The target was an HTH tetR-type domain-containing protein from Actinomycetes.

Target sequence: MPKRVDHQERRTRIADALMRVAAQHGLEAVSLRHVATEAGVSAGMVQHYFRTKDEMMTFAMEAVKDRNETRITAAIEALGPAPEPRDLLRTFLVTLLPLGDESRADGRVALAFLAYRAVRPAASPGLRDETAQMVSFMASLLPGNDEAGAAGLLALMEGLGLYLLGGQYTDEQALAALDAQLSRLFGR

Starting minibinder sequence: SREEKRERVLRILRRILEEEGFSEEQIDTLVSFASEFLRTGSRQALMFFRLALIREAEDSKGILRKIRDAIKDIDEERIEDFYEYMSSFL

A model of the two together, with the target as the first chain:
């Protein structure tokens, strides 16, 4: 089993290096050479696991999504059984905001990924479907199944993340803006 | 076949939720998220399945355990992933 264990360990090390490059220099800066230097391996070794920039960028975003999903589930479980829809929705959104060091690093990757896709003319069918699914889930937590309100709330969360990462907003300002919008959508 | 095994999982899931007293709307929502995961491998669908179950049930972990145990012996990669996902909370 040594080669199978070594292969998994090398893949993990290269994947972690990829995430560090993406977080520090942006997803656009991710390349075989930069990831190889960061991981302390050859470019050929990186290419064995990730053949294209698109594969590396997709991996980085999937890793962020996996970490976010773990954080979200844990935070919502901590609310106890059958939480009120507003508390669930607030916890979901707050957990996605880049308020801590790990969340900030992941937030930078997510922002870079959205920017990367936004300038590509070909739509990403997976991204569109995933966004629609998230809006639908959020709408189910709002009074009247308000899809337009949910779509606006998701866009607000993204904009707050941008301003948190850029330093334009403090944590307190971002949370106050989020809470004000939640109050409007729930009617207090 | 893989499709038959996945359809069997969805039938088991629906039956357990009916026995637990969920409304048809609640069941359709939960089955829809599970179906999406089984079809596409979407990890987001698994998360929404878990979150919807937490929202709808006083004992979501007990229900999760019943579902996990009921699909334990169905040998298919995505069903095994579903089993392991549910196990991570138990």
């Amino acid at each position: 089993m040594p080669k199978r264990v070594d292969h998994q360990e090398r893949r993990t090390r290269i994947a972690d290096a990829l995430m560090r490059v993406a977080a520090q220099h942006g997803l656009e800066a991710v390349s075989l050479r930069h990831v190889a230097t960061e991981a302390g391996v050859s470019a050929g070794m990186v290419q064995h696991y990730f053949r294209t920039k698109d594969e590396m960028m997709t991996f980085a975003m999937e890793a962020v999504k996996d970490r976010n999903e773990t954080r979200i589930t844990a935070a919502i479980e901590a609310l106890g059984p059958a939480p009120e829809p507003r508390d669930l929705l607030r916890t979901f959104l707050v957990t996605l905001l880049p308020l801590g060091d790990e969340s900030r690093a992941d937030g930078r990757v997510a922002l870079a990924f959205l920017a990367y896709r936004a300038v590509r003319p070909a739509a990403s069918p997976g991204l569109r479907d995933e966004t629609a699914q998230m809006v639908s889930f959020m709408a189910s937590l709002l009074p009247g199944n308000d899809e337009a309100g949910a779509a606006g709330l998701l866009a607000l969360m993204e904009g707050l993340g941008l301003y948190l990462l850029g330093g334009q907003y403090t944590d307190e300002q971002a949370l106050a803006a989020l809470d004000a919008q939640l109050s409007r959508l729930f009617g207090r | 076949s893989r499709e038959e095994k996945r359809e069997r999982v969805l039938r088991i899931l629906r039956r357990i939720l009916e026995e637990e007293g969920f409304s048809e709307e609640q069941i359709d929502t939960l089955v829809s998220f599970a179906s999406e995961f089984l079809r596409t491998g979407s990890r987001q669908a698994l998360m929404f399945f878990r979150l919807a179950l937490i929202r709808e049930a006083e004992d979501s972990k007990g229900i999760l355990r019943k579902i996990r145990d009921a699909i334990k012996d169905i040998d298919e990669e995505r069903i095994e992933d579903f089993y392991e996902y549910m196990s991570s909370f138990l």

All structures and binding outcomes described here came from computation, and none was measured.

The first candidate carried Phe33→Ile + Phe48→Val in the binder, and its computed binding went down relative to the starting design. Phe33, in the binder's second helix, had rested against target Phe137, whereas isoleucine found no lasting partner. Phe48, in the third helix, had lain across target Phe92, Gln133, Met134 and Phe137, but valine reached only Phe137. The smaller side chains probably left this largely hydrophobic surface underfilled, although their separate effects were not resolved.

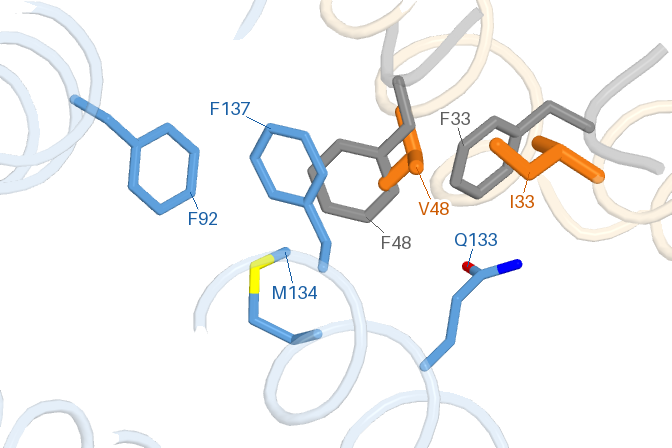
Phe48→Val and Phe33→Ile near target Phe92, Gln133, Met134 and Phe137, with old side chains in gray, new ones in orange and target residues in blue. In every panel, a dashed line is a polar contact in that particular model; only those that persist from model to model count as bonds in the text.

Phe48→Ile alone was also predicted to destabilize the complex. Isoleucine retained target Gln133, Met134 and Phe137 but fell short of Phe92, suggesting that a short, branched side chain could not cover the same ground as a flat ring.

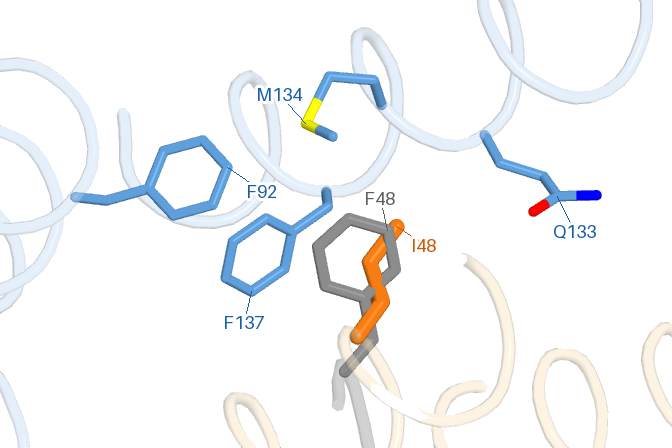
Phe48→Ile beside target Phe92, Gln133, Met134 and Phe137.

Gln44→Asn + Phe48→Met + Arg55→His, all in the third helix, underperformed by a wide margin in silico. Binder Gln44 had hydrogen-bonded with target Glu69, Gln133 and the Glu130 backbone, while the shorter asparagine simply leaned on Lys65. Methionine lost target Phe92 and Gln133. Histidine kept the arginine's contact with target Leu141 and its bond to the Ser140 backbone, but exchanged Leu88 for Pro85 and gave up the bond to the Ser140 side chain. No single substitution could be assigned the decline.

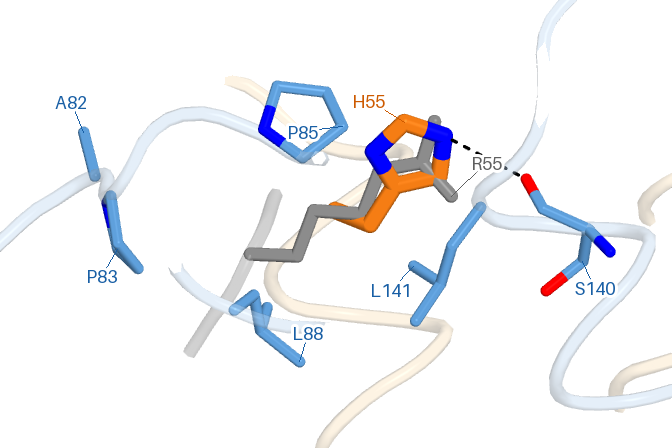
Arg55→His among target Pro83, Pro85, Leu88, Ser140 and Leu141.

Leu51→Val was computed to be unfavorable. Binder Leu51 had nestled among target Ile72, Ile76, Phe92 and Phe137. Valine picked up Leu88 but lost Ile72 and Phe92, and although binder Met47 now met Phe92, the pocket seemed to need leucine's extra reach.

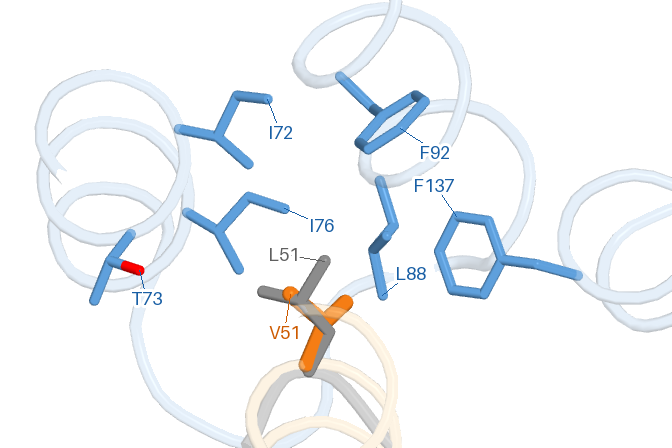
Leu51→Val among target Ile72, Ile76, Leu88, Phe92 and Phe137.

With Leu51→His, computed binding went down sharply. Histidine held on to target Ile76 alone, the binder shifted, and its Gln44 and Ile54 lost hydrogen bonds to the target. A polar ring was probably a poor match for a pocket lined with hydrocarbon.

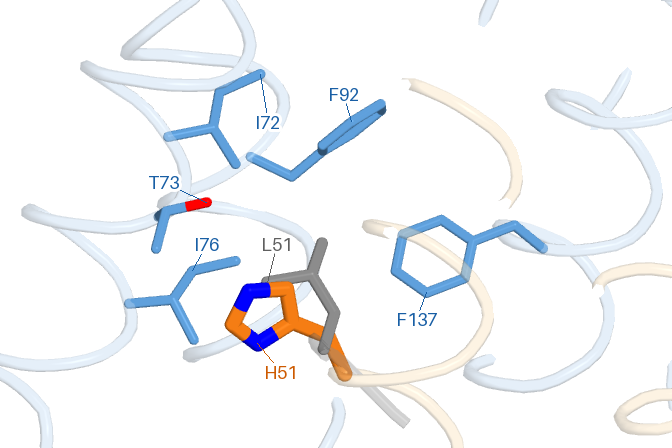
Leu51→His with target Ile72, Ile76, Phe92 and Phe137.

Gln44→Lys + Phe48→Ala was predicted to be strongly deleterious. The candidate could not be placed reliably on the target, so its contacts were unknown. Alanine removed the ring that had covered target Phe92 and Phe137, and lysine put a positive charge near target Lys65; either could have contributed.

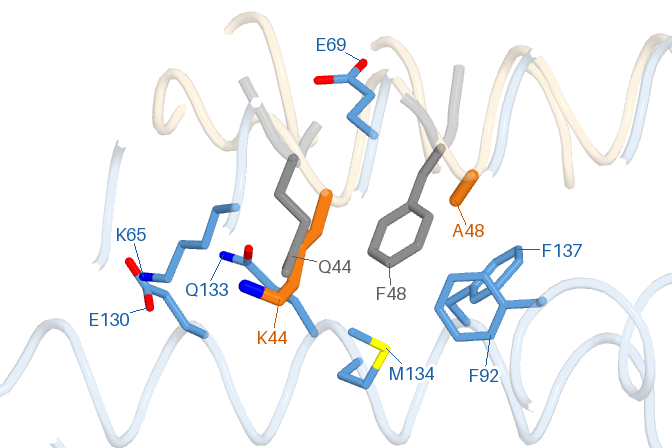
Gln44→Lys and Phe48→Ala with target Lys65, Glu69, Phe92, Gln133 and Phe137.

Arg50→Leu + Arg55→Ser was predicted to be neutral, and the starting design remained the running best. Leucine gave up the salt bridge from binder Arg50 to target Glu77, and serine only grazed the surface around target Leu88 and Leu141. New contacts, including a salt bridge from binder Arg43 to target Glu69, may have compensated, but neither of the replaced arginines appeared essential.

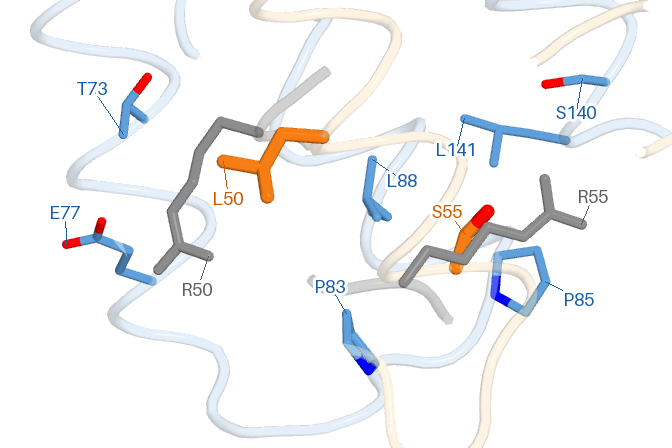
Arg55→Ser and Arg50→Leu with target Glu77, Leu88, Ser140 and Leu141.

Ala45→Thr + Arg50→His outperformed the starting design in silico and became the running best. Threonine, in the third helix, settled against target Gln133, which alanine had only brushed, and binder Glu36 gained a hydrogen bond to the same residue. Histidine lost the salt bridge and lay loosely by target Thr73 and Glu77. A closer fit around Gln133 was a plausible explanation, though neither substitution was tested alone.

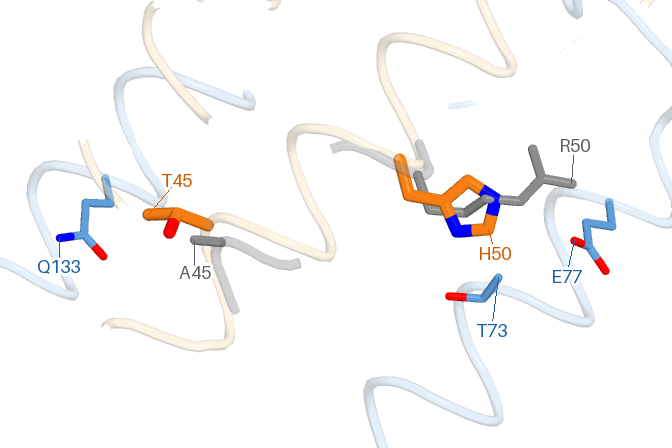
Arg50→His and Ala45→Thr with target Thr73, Glu77 and Gln133.

On this new background, Phe48→Trp + Arg55→Gln was predicted to destabilize the complex severely. Tryptophan touched the same target residues as phenylalanine, but binder Ser42 and Gln44 lost their hydrogen bonds to target Gln133, and Gln44 also released the Glu130 backbone. Gln55 kept target Leu88 and Leu141 without bonding to Ser140. The bulky indole may have disturbed the fit, though the contacts did not account for so large a drop.

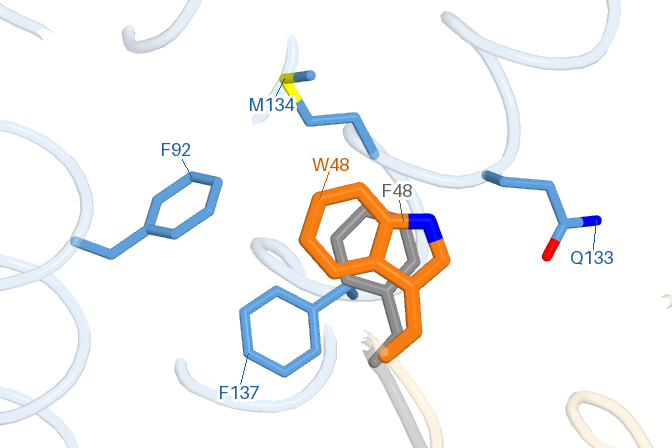
Phe48→Trp beside target Phe92, Gln133, Met134 and Phe137.

Phe48→Asp + Arg55→Gln + Glu58→Ser was computed to be highly unfavorable. No dependable binding mode emerged. Binder Glu58, in a loop, had merely skimmed target Pro81, so the likelier cause was the aspartate, which would have had to bury a charge against target Phe92, Met134 and Phe137.

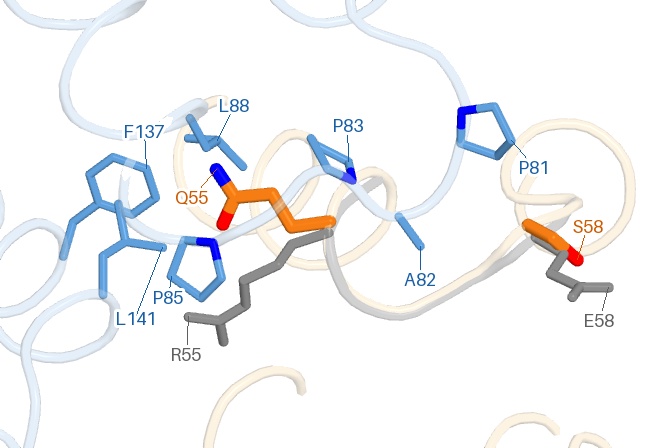
Arg55→Gln and Glu58→Ser, overlaid on the earlier design's pose, near target Pro81, Pro83, Leu88 and Leu141.

Phe48→Ile, now made in the design carrying Thr45 and His50, again underperformed in silico. Isoleucine missed both Phe92 and Met134 of the target, and binder Phe33 came away from target Phe137. A new hydrogen bond from binder Thr45 to target Gln133 apparently did not make up for the lost packing.

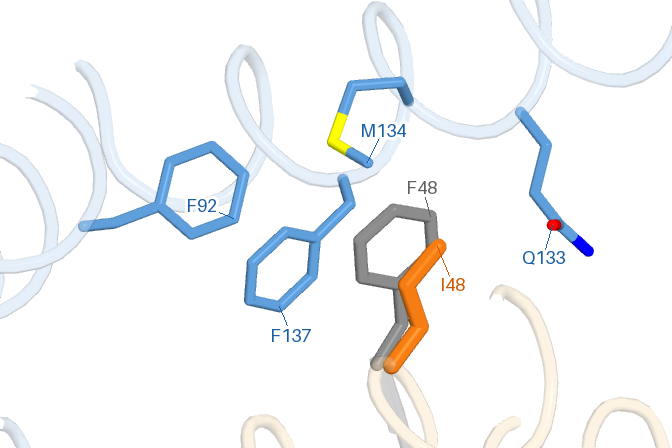
Phe48→Ile in the updated design, with target Phe92, Gln133, Met134 and Phe137.

Computed binding went down with Gln44→His. The glutamine had hydrogen-bonded to target Gln133 and the Glu130 backbone, whereas histidine lay against Lys65, as asparagine had. The flexible amide of glutamine was probably better able to reach those polar partners.

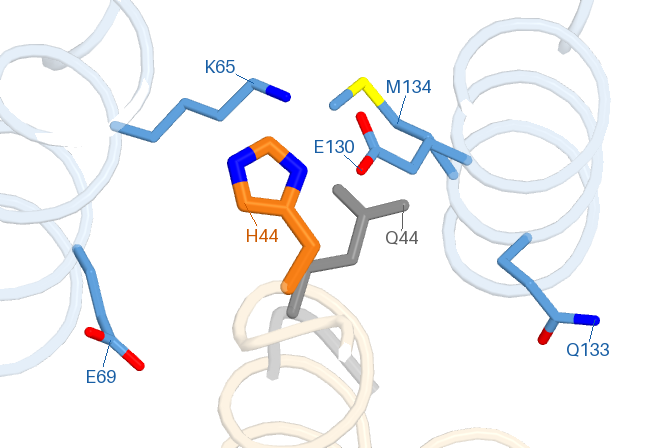
Gln44→His with target Lys65, Glu130 and Gln133.

Arg55→Gln on its own was predicted to be beneficial and was carried into the running best. Arginine had lain on target Leu88 and Leu141 and bonded to the Ser140 backbone. Glutamine instead bonded to the backbone of Pro83, in a target loop, and rested on Pro85 and Leu88. A shorter, uncharged side chain may have suited this mostly nonpolar edge. The result also pointed to the accompanying substitutions, most clearly Trp48, as the source of the losses in earlier Gln55 candidates.

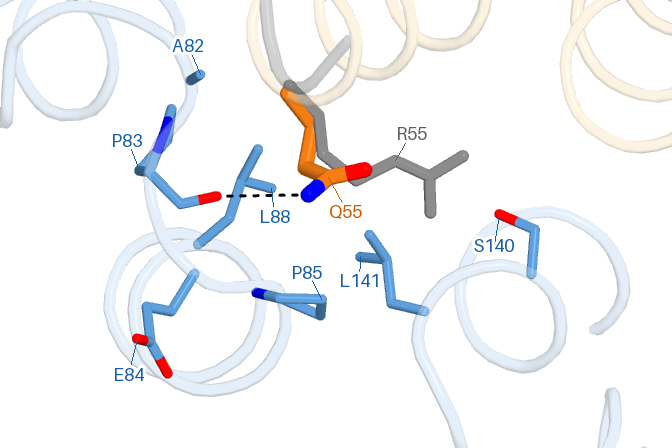
Arg55→Gln among target Pro83, Pro85, Leu88, Ser140 and Leu141.

Thr45→Leu + Leu51→Lys was predicted to be severely deleterious. The binder's position on the target became uncertain. Leucine replaced the small polar residue facing target Gln133, but the stronger suspect was lysine, whose charge would have entered the hydrophobic pocket where histidine had already fared badly.

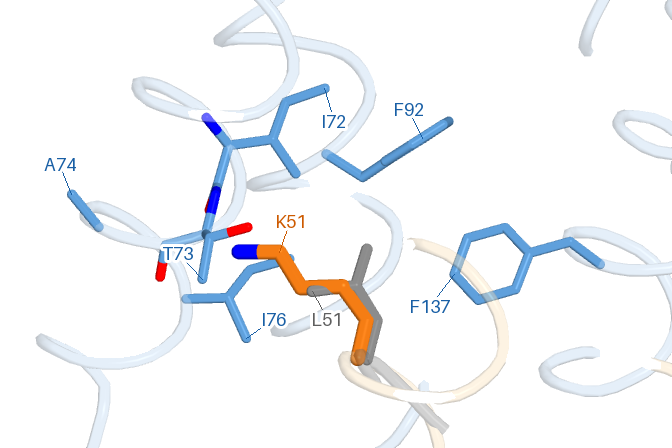
Leu51→Lys, overlaid on the earlier design's pose, with target Ile72, Ile76, Phe92 and Phe137.

Phe48→Tyr + Ala52→Leu + Phe89→Tyr was predicted to stabilize the complex, and this candidate became the running best. Tyr48 preserved the phenylalanine's contacts. Leu52, a helical turn further on, packed against target Phe137 and Leu141, where alanine had scarcely reached Phe137. Tyr89, in the fifth helix, stayed on target Thr73 and added a hydrogen bond to Glu69. Fuller packing and the new bond may both have helped, but the credit could not be divided. Binder Ser42 and Gln44 lost their bonds to target Gln133, and Gln44 its bond to the Glu130 backbone, so these were not indispensable.

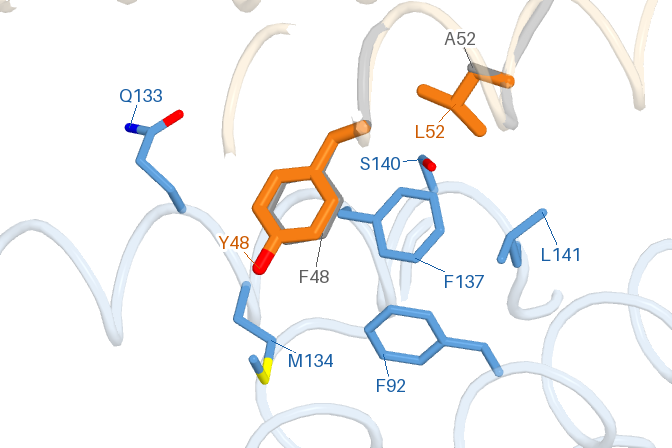
Phe48→Tyr and Ala52→Leu with target Phe92, Met134, Phe137 and Leu141.

Glu36→His + Arg43→Leu + Tyr85→His left computed binding essentially unchanged and was not retained. Binder His36 stayed against target Gln133 and added a hydrogen bond to Asp129. Leu43 forfeited the arginine's salt bridge to target Glu69, and His85 lost the tyrosine's faint contact with that residue. Packing by binder Thr45 and Leu51 also thinned, so gains and losses may have cancelled.

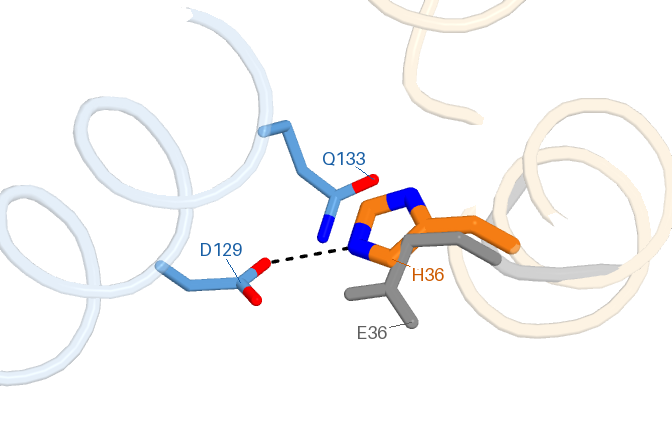
Glu36→His beside target Asp129 and Gln133.

The best design overall therefore carried Ala45→Thr + Phe48→Tyr + Arg50→His + Ala52→Leu + Arg55→Gln + Phe89→Tyr. It far outperformed the starting design in silico, and its interface was predicted with confidence.

Final sequence: SREEKRERVLRILRRILEEEGFSEEQIDTLVSFASEFLRTGSRQTLMYFHLLLIQEAEDSKGILRKIRDAIKDIDEERIEDFYEYMSSYL

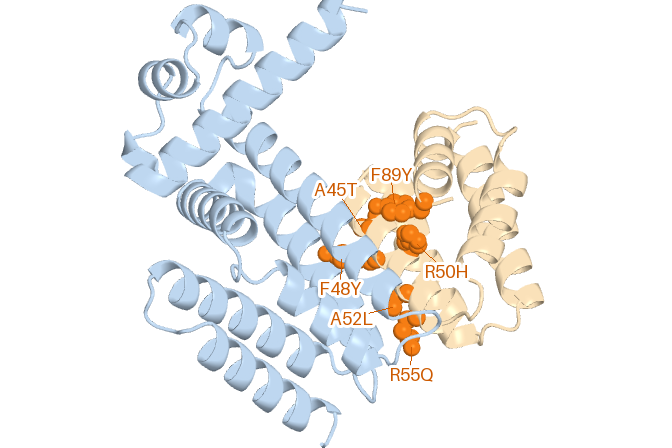
The final complex, with the target in pale blue, the binder in pale orange and side chains differing from the start as orange spheres.

Overall, the predictions favored a binder whose third helix filled the hydrophobic surface formed by target Ile72, Ile76, Phe92, Met134, Phe137 and Leu141. Binder positions 48 and 51 carried this interface. Position 48 did best with phenylalanine or tyrosine, as every candidate with a smaller, nonaromatic or bulkier residue there underperformed. Position 51 favored leucine over shorter, polar or charged replacements. Phe33 and Leu52 added cover around target Phe137 in the best design.

At the rim, the predictions favored glutamine at binder position 55, facing the backbone of target Pro83, and supported keeping Gln44. Thr45 against target Gln133 and Tyr89 bonded to target Glu69 were also part of the preferred design, although each arrived with other substitutions. The salt bridges from binder positions 43 and 50 appeared dispensable. The changes most clearly to avoid were shrinking the side chains at 48 and 51, enlarging 48 to tryptophan, and placing a charge at either position.